Researcher: The target is a DUF6075 family protein from Ruminococcus, with this sequence: KMEIIFDSKRHEELFHKLIKKCKRVRADTISVMYLLALACYDEAQASQMFNFESNCICPENFNQPWQTSGSVRAIRLAFVLWNGYPTEEHQEKNNVYNIFGYSEWDKFFLQAIKLRFQI

The starting minibinder is: MESNLEKFQRLFRAGKITPFTIREAGKQFNFTDEEVLRDIRILKKAGTIKAINAYAFLLMASLANQ

The predicted pose of the binder on its target:
Amino acid sequence: KMEIIFDSKRHEELFHKLIKKCKRVRADTISVMYLLALACYDEAQASQMFNFESNCICPENFNQPWQTSGSVRAIRLAFVLWNGYPTEEHQEKNNVYNIFGYSEWDKFFLQAIKLRFQI
Amino acid sequence: MESNLEKFQRLFRAGKITPFTIREAGKQFNFTDEEVLRDIRILKKAGTIKAINAYAFLLMASLANQ
Repeated sequence: KMEIIFDSKRHEELFHKLIKKCKRVRADTISVMYLLALACYDEAQASQMFNFESNCICPENFNQPWQTSGSVRAIRLAFVLWNGYPTEEHQEKNNVYNIFGYSEWDKFFLQAIKLRFQI
Repeated sequence: MESNLEKFQRLFRAGKITPFTIREAGKQFNFTDEEVLRDIRILKKAGTIKAINAYAFLLMASLANQ
């Protein structure tokens, strides 16, 4: 089975907390919660980017003060892995060119892609 | 011997990385993590956004076939 790498104990613990809030757990859910747990400090920040009641992403909440360029890249990848959002109007920002190649988080981005397509 | 990146570039230039062929193309590849990270850096330095996106779709197709 796939061994999941985590950036830290905080990343792993937050991931499991977020999964427990999900109404159902599938590959898209798992990949999104993995990336949100990486990008966000806590459940409150993650809940700004994903609405657990409606089971949907919240792209309107980008550009919050806690967000860094790294966290934004992780969240954009999460939204792409959720259902290709945003499609045509955001393709340039959500492509691999703008997400990968900037930091040591790239290995976690690859882990998220594996979670999305190998489970 | 041809690297996975060289093989990708050959198929991409030949027009063989398309929505109609991606599933079969993905079966021809078995990427390592180190290869993917290196290949993305190389493709990004060359500035070929279409190629990078095609590479990412090929990676996803390859992973789905494993």

Modeller: Every structure and outcome here is a computed prediction, not a laboratory measurement.

Researcher: Say whether Ile40Leu is predicted to hurt or help binding.

Modeller: It hurts badly. Ile40, in the binder's third helix, rests against target Phe100, but the leucine mutant has no reliable placement on the target. This starting interface may be sensitive to the side chain's branching. The starting design remains the baseline.

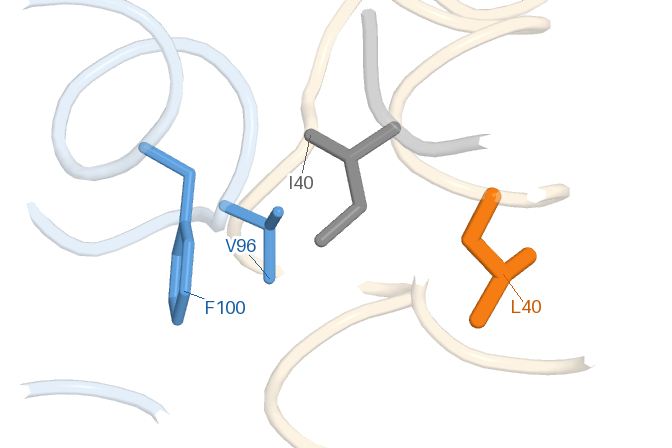
Ile40Leu is overlaid on the earlier pose, with the old side chain gray, the new one orange, and target Val96 and Phe100 blue. The close-ups each come from a single predicted structure, whose polar contacts are dashed; only those that persist from model to model count as bonds in the text.

Researcher: Consider Met60Lys. Does it raise, lower or preserve predicted binding?

Modeller: It lowers it sharply. Met60, in the binder's fourth helix, lies against target Ile113 and Phe117. With lysine, no convincing bound arrangement emerges, plausibly because a charge is costly to bury against that hydrophobic patch.

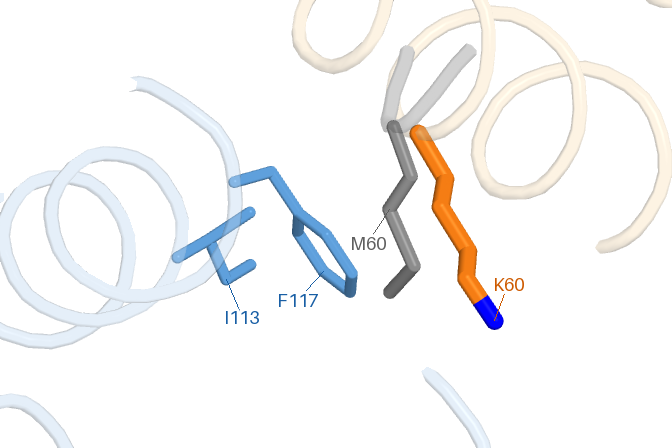
Met60Lys is shown beside target Ile113 and Phe117.

Researcher: Is the Leu37Phe mutant worth pursuing for binding?

Modeller: No, it is predicted to bind far worse. Leu37, in the binder's third helix, contacts target Asp106. A rigid ring may not fit there, though the mutant's placement is too uncertain to identify a clash.

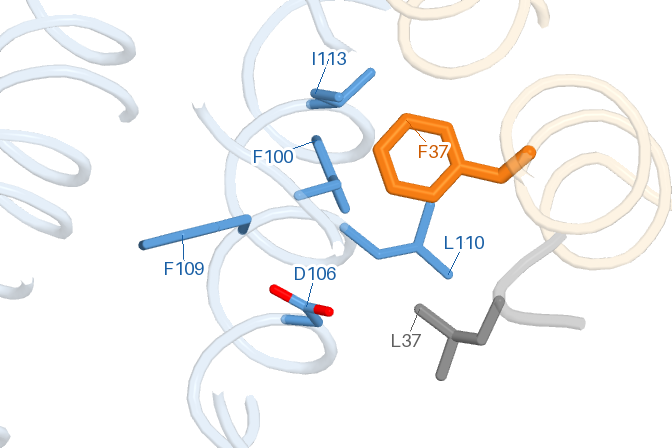
Leu37Phe is overlaid on the earlier pose near target Phe100, Asp106 and Leu110.

Researcher: True or false: Ile52Met would outperform the baseline in modelled binding.

Modeller: True, by a wide margin. In the binder's fourth helix, isoleucine touches target Val96 and Tyr97, while methionine keeps Tyr97. Binder Lys44 also gains contact with target Gly101 and a hydrogen bond to Tyr102. The flexible, unbranched methionine may let its surroundings settle more favorably. This mutant becomes the baseline.

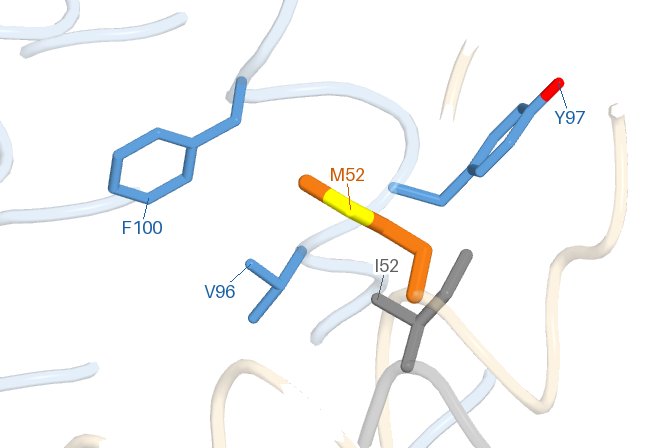
Ile52Met is shown with target Val96, Tyr97 and Phe100.

Researcher: Does Ile49Glu hurt or help predicted binding?

Modeller: It helps. Ile49, in the binder's fourth helix, leans on target Tyr97. Glutamate retains that contact and adds a hydrogen bond to target Asn95, as does binder Asn53. A polar tip appears to suit the amide on this target loop. The change joins Met52 in the baseline.

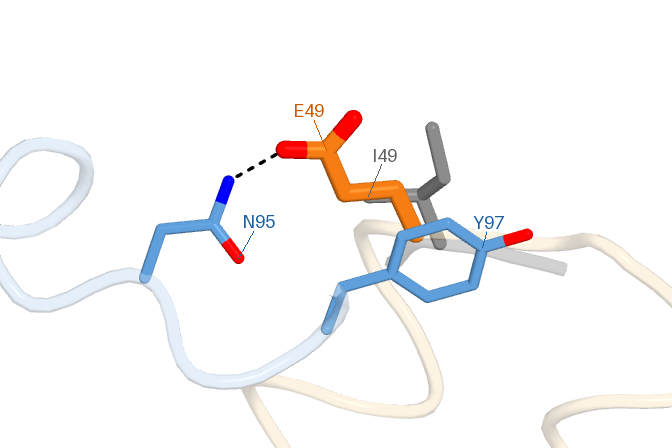
Ile49Glu is shown beside target Asn95 and Tyr97.

Researcher: Consider Glu49Leu. Does expected binding rise, fall or hold?

Modeller: It falls steeply. Leucine touches target Asn95 and Tyr97 but cannot make glutamate's hydrogen bond. The bonds from binder Asn53 to target Asn95 and from binder Lys44 to target Tyr102 also disappear, and binder Met52 trades target Phe100 for Val96. With isoleucine and leucine both trailing glutamate, hydrophobic contact alone seems a poor substitute for the polar network.

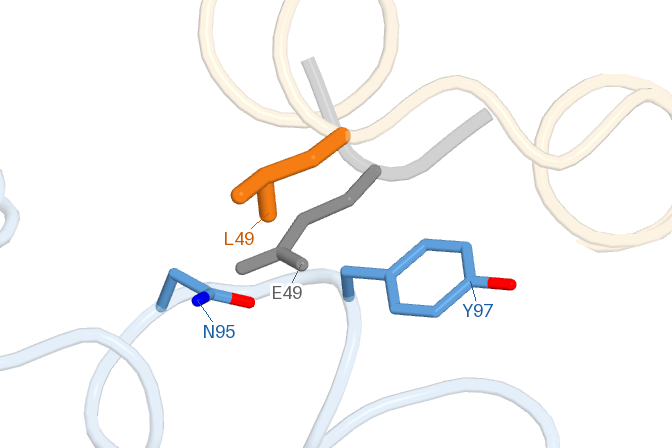
Glu49Leu appears with target Asn95 and Tyr97.

Researcher: Is Pro19Tyr worth pursuing?

Modeller: Not for binding, which is predicted to stay about the same. Pro19, in a binder loop, has no consistent target contact in this baseline. Tyrosine reaches target Thr87 and Glu88, but that extra contact brings no evident benefit, so proline stays.

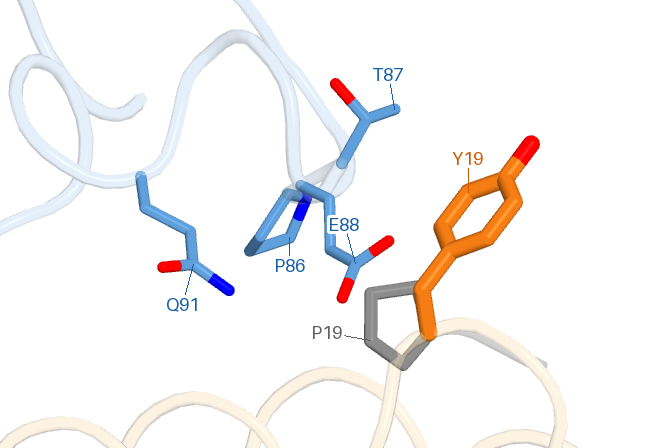
Pro19Tyr is shown near target Pro86, Thr87, Glu88 and Gln91.

Researcher: True or false: Ile40Leu, made on the present baseline, would outperform it in predicted binding.

Modeller: False, the two roughly tie. Either side chain rests against target Phe100. The same change is very damaging in the starting design, so perhaps the interface with Ile49Glu/Ile52Met can better absorb a shift in shape. Neither change can be credited alone for that tolerance. The binder keeps Ile40.

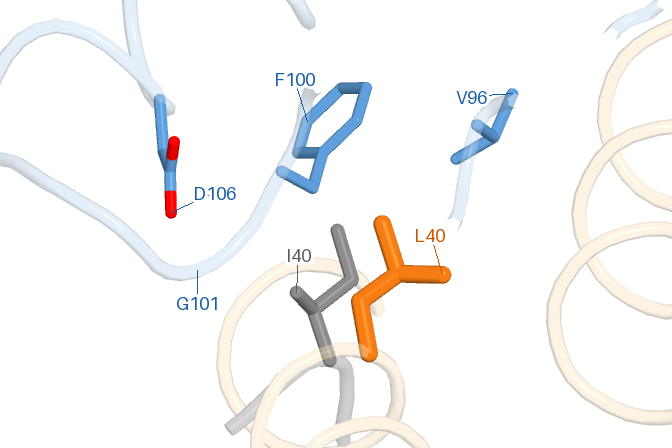
Ile40Leu appears among target Val96, Phe100, Gly101 and Asp106.

Researcher: Say whether Leu63Val hurts or helps modelled binding.

Modeller: It hurts greatly. Leu63, late in the binder's fourth helix, spans target Ile113, Lys114 and Gln118. Valine retains only Gln118, probably because it is too short to reach the target helix. Binder Lys44 also loses its hydrogen bond to target Tyr102, and binder Phe57 loses contact with target Pro86.

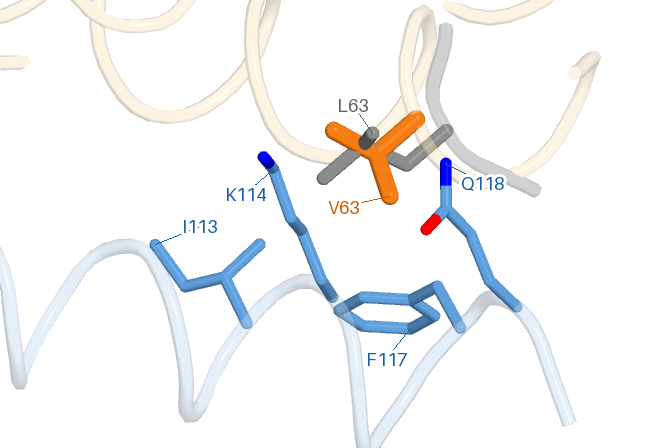
Leu63Val is shown with target Ile113, Lys114, Phe117 and Gln118.

Researcher: Take Asn53Lys. Does it raise, lower or preserve predicted binding?

Modeller: It lowers it. Asn53, in the binder's fourth helix, hydrogen-bonds to target Asn95 and to the backbone of Val96 and Tyr97. Lysine still touches Asn95 but loses those bonds, despite a new one elsewhere between the backbone of binder Phe57 and target Tyr85. A short amide that both donates and accepts hydrogen bonds likely fits this loop better.

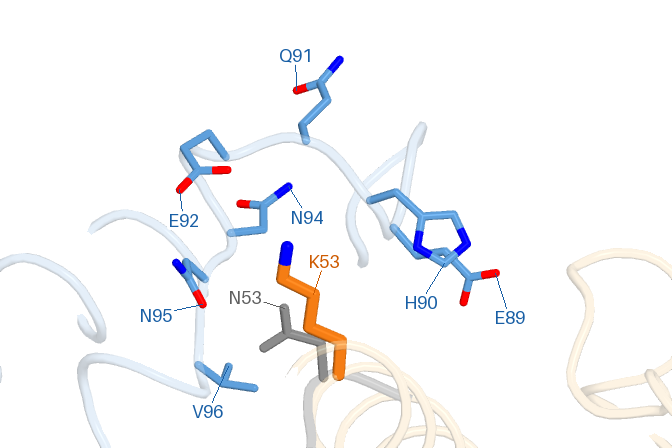
Asn53Lys appears near target Glu92, Asn94, Asn95 and Val96.

Researcher: Does Thr48Asp merit pursuing for binding?

Modeller: No, expected binding is essentially unchanged. Threonine and aspartate in this binder loop both merely graze target Tyr97, so the added charge probably has little to act on.

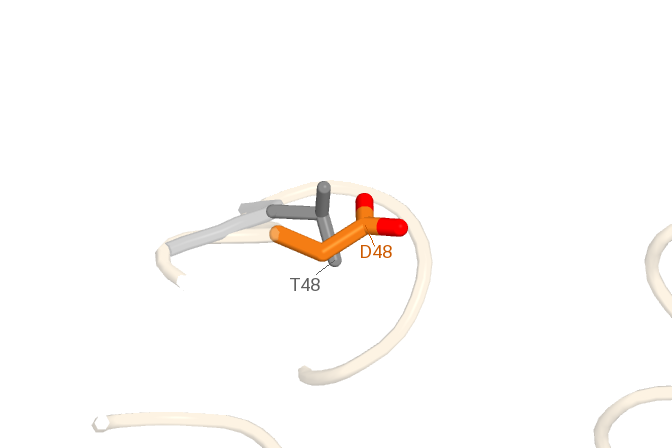
Thr48Asp is shown with no target residue close enough to draw.

Researcher: True or false: Ala64Trp would beat the baseline in computed binding.

Modeller: False, they come out about level. Both residues meet target Phe117 from the binder's fourth helix. With tryptophan, binder Leu63 also reaches that ring, while binder Phe57 parts from target Pro86. The gain and loss may offset each other, and alanine stays.

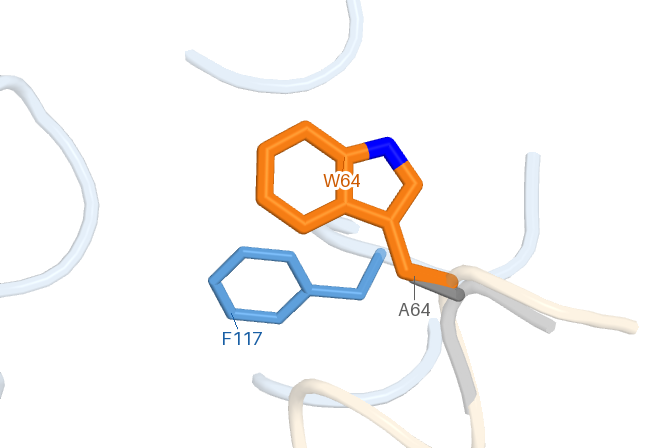
Ala64Trp is shown beside target Phe117.

Researcher: Is Arg41Lys expected to hurt or help binding?

Modeller: Neither. At this position in the binder's third helix, neither side chain holds a lasting target contact, and the positive charge is conserved. Binder Met52 loses its contact with target Phe100 at no apparent cost.

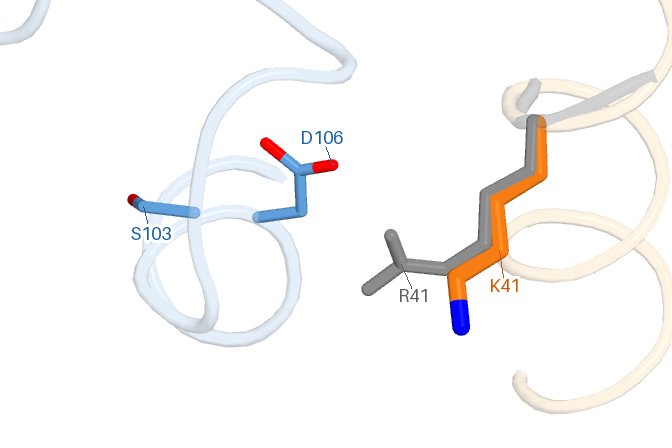
Arg41Lys appears near target Ser103 and Asp106.

Researcher: Consider Ala56Val. Does it raise, lower or preserve modelled binding?

Modeller: It raises it. Ala56, in the binder's fourth helix, touches target Val96. Valine keeps that contact and extends to target Phe100, although binder Met52 gives up its own contact with the ring. The modest added bulk plausibly fills a hydrophobic space that alanine leaves open. This change is carried into the baseline.

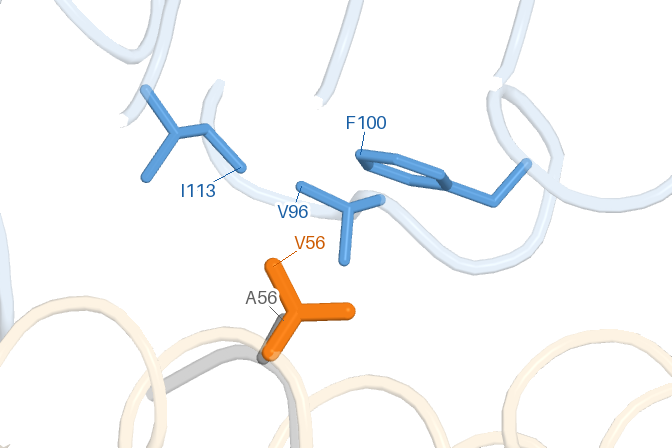
Ala56Val is shown with target Val96, Phe100 and Ile113.

Researcher: Is the Lys44Val mutant worth pursuing?

Modeller: No, its predicted binding is much weaker. Lys44, in the binder's third helix, hydrogen-bonds to the target backbone at Tyr97 and Phe100, bonds to Tyr102, and lies along Tyr97, Gly101 and Tyr102. Valine keeps only Gly101, and binder Leu59 loses target Ile113. The target loop seems to need lysine's reach and its ammonium group, a good partner for backbone carbonyls.

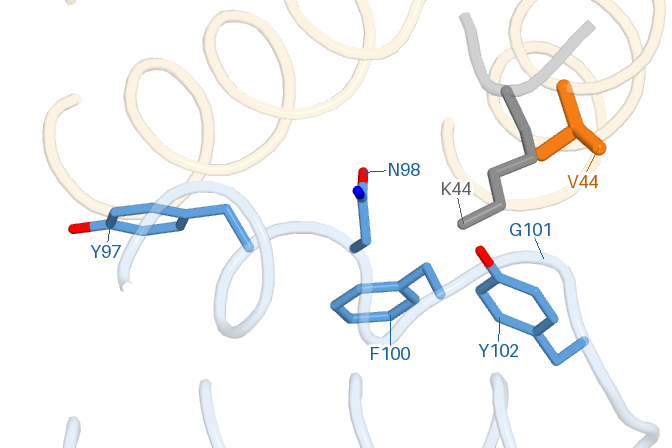
Lys44Val appears beside target Tyr97, Phe100, Gly101 and Tyr102.

Researcher: True or false: Ile40Trp is predicted to bind better than the baseline.

Modeller: False, it is about even. Isoleucine contacts target Phe100, while tryptophan also reaches Asp106, Phe109, Leu110 and Ile113. Binder Met52 regains target Phe100, but binder Leu59 loses target Ile113, and binder Lys44 exchanges its hydrogen bond to the target's Phe100 backbone for one to Asn98. Those rearrangements may cancel the benefit of broader packing, so isoleucine stays.

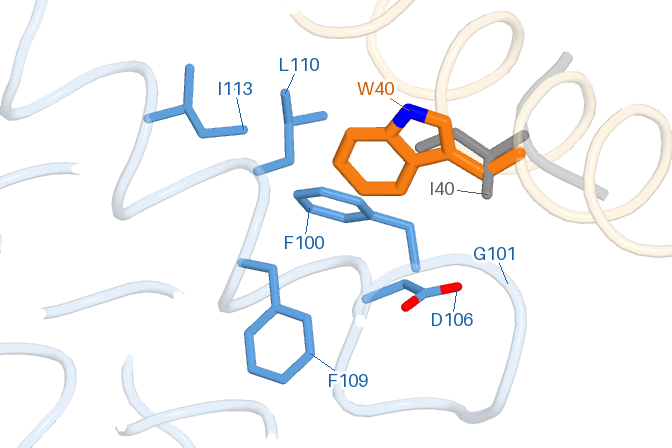
Ile40Trp is shown among target Phe100, Asp106, Phe109, Leu110 and Ile113.

Researcher: Say whether Val36Ile hurts or helps computed binding.

Modeller: Neither. Both side chains sit against target Leu110 from the binder's third helix. Binder Met60 picks up target Pro86, while binder Leu37 and Leu59 lose target Leu110 and Ile113, respectively. The extra carbon seems only to redistribute the packing.

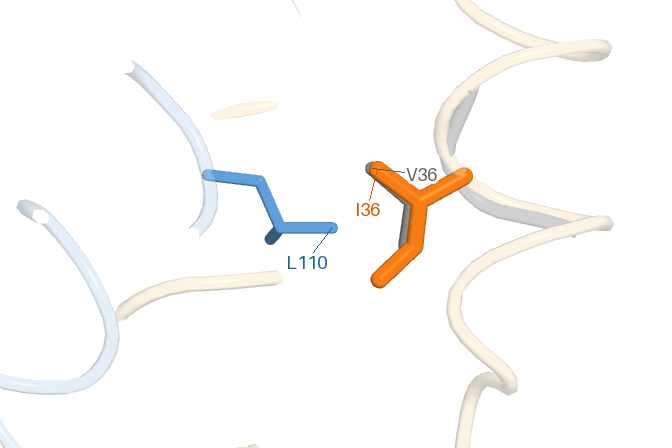
Val36Ile is shown beside target Leu110.

Researcher: Consider Ala64Arg. Does predicted binding rise, fall or hold?

Modeller: It holds roughly steady. The binder's alanine rests on target Phe117, whereas arginine only brushes Tyr85 and Phe117. Since tryptophan also makes little difference here, this looks like a tolerant edge of the interface.

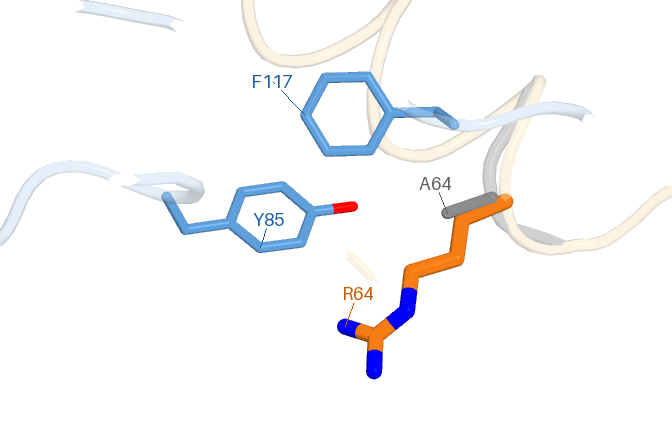
Ala64Arg appears with target Tyr85 and Phe117.

Researcher: Which design ranks best overall?

Modeller: The Ile49Glu/Ile52Met/Ala56Val mutant, whose predicted binding is far better than the starting design's and whose interface is modelled with confidence. Its sequence is: MESNLEKFQRLFRAGKITPFTIREAGKQFNFTDEEVLRDIRILKKAGTEKAMNAYVFLLMASLANQ

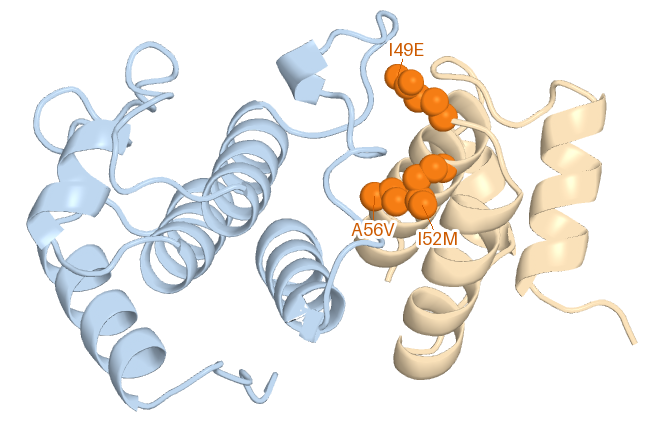
The whole final complex shows the target in pale blue and the binder in pale orange, with side chains that differ from the start as orange spheres.

Researcher: What does this target want from a binder?

Modeller: The predictions favor a polar grip on the target loop from Asn95 to Tyr102, beside well-fitted hydrophobic packing, both supplied mainly by the binder's third and fourth helices. The grip calls for a long hydrogen-bond donor at binder Lys44, an acceptor at Glu49 and a compact amide at Asn53.

For packing, they favor the binder's flexible Met52 against target Tyr97, and its small, branched Val56 against target Val96 and Phe100. The binder's longer nonpolar Met60 and Leu63 cover the target helix around Ile113, Lys114 and Phe117, while binder Leu37 lies along target Asp106, Lys107 and Leu110. Binder Asp33 forms a salt bridge with target Lys114, though no mutant tests its value.

On the binder, the predictions argue against stripping hydrogen bonds from positions 44, 49 or 53, placing lysine at 60, shortening 63, or putting phenylalanine at 37. Position 40 tolerates other hydrophobic side chains in the improved designs, but isoleucine is the safer choice. The changes at 19, 36, 41, 48 and 64 leave predicted binding about where it is, even when they touch more of the target.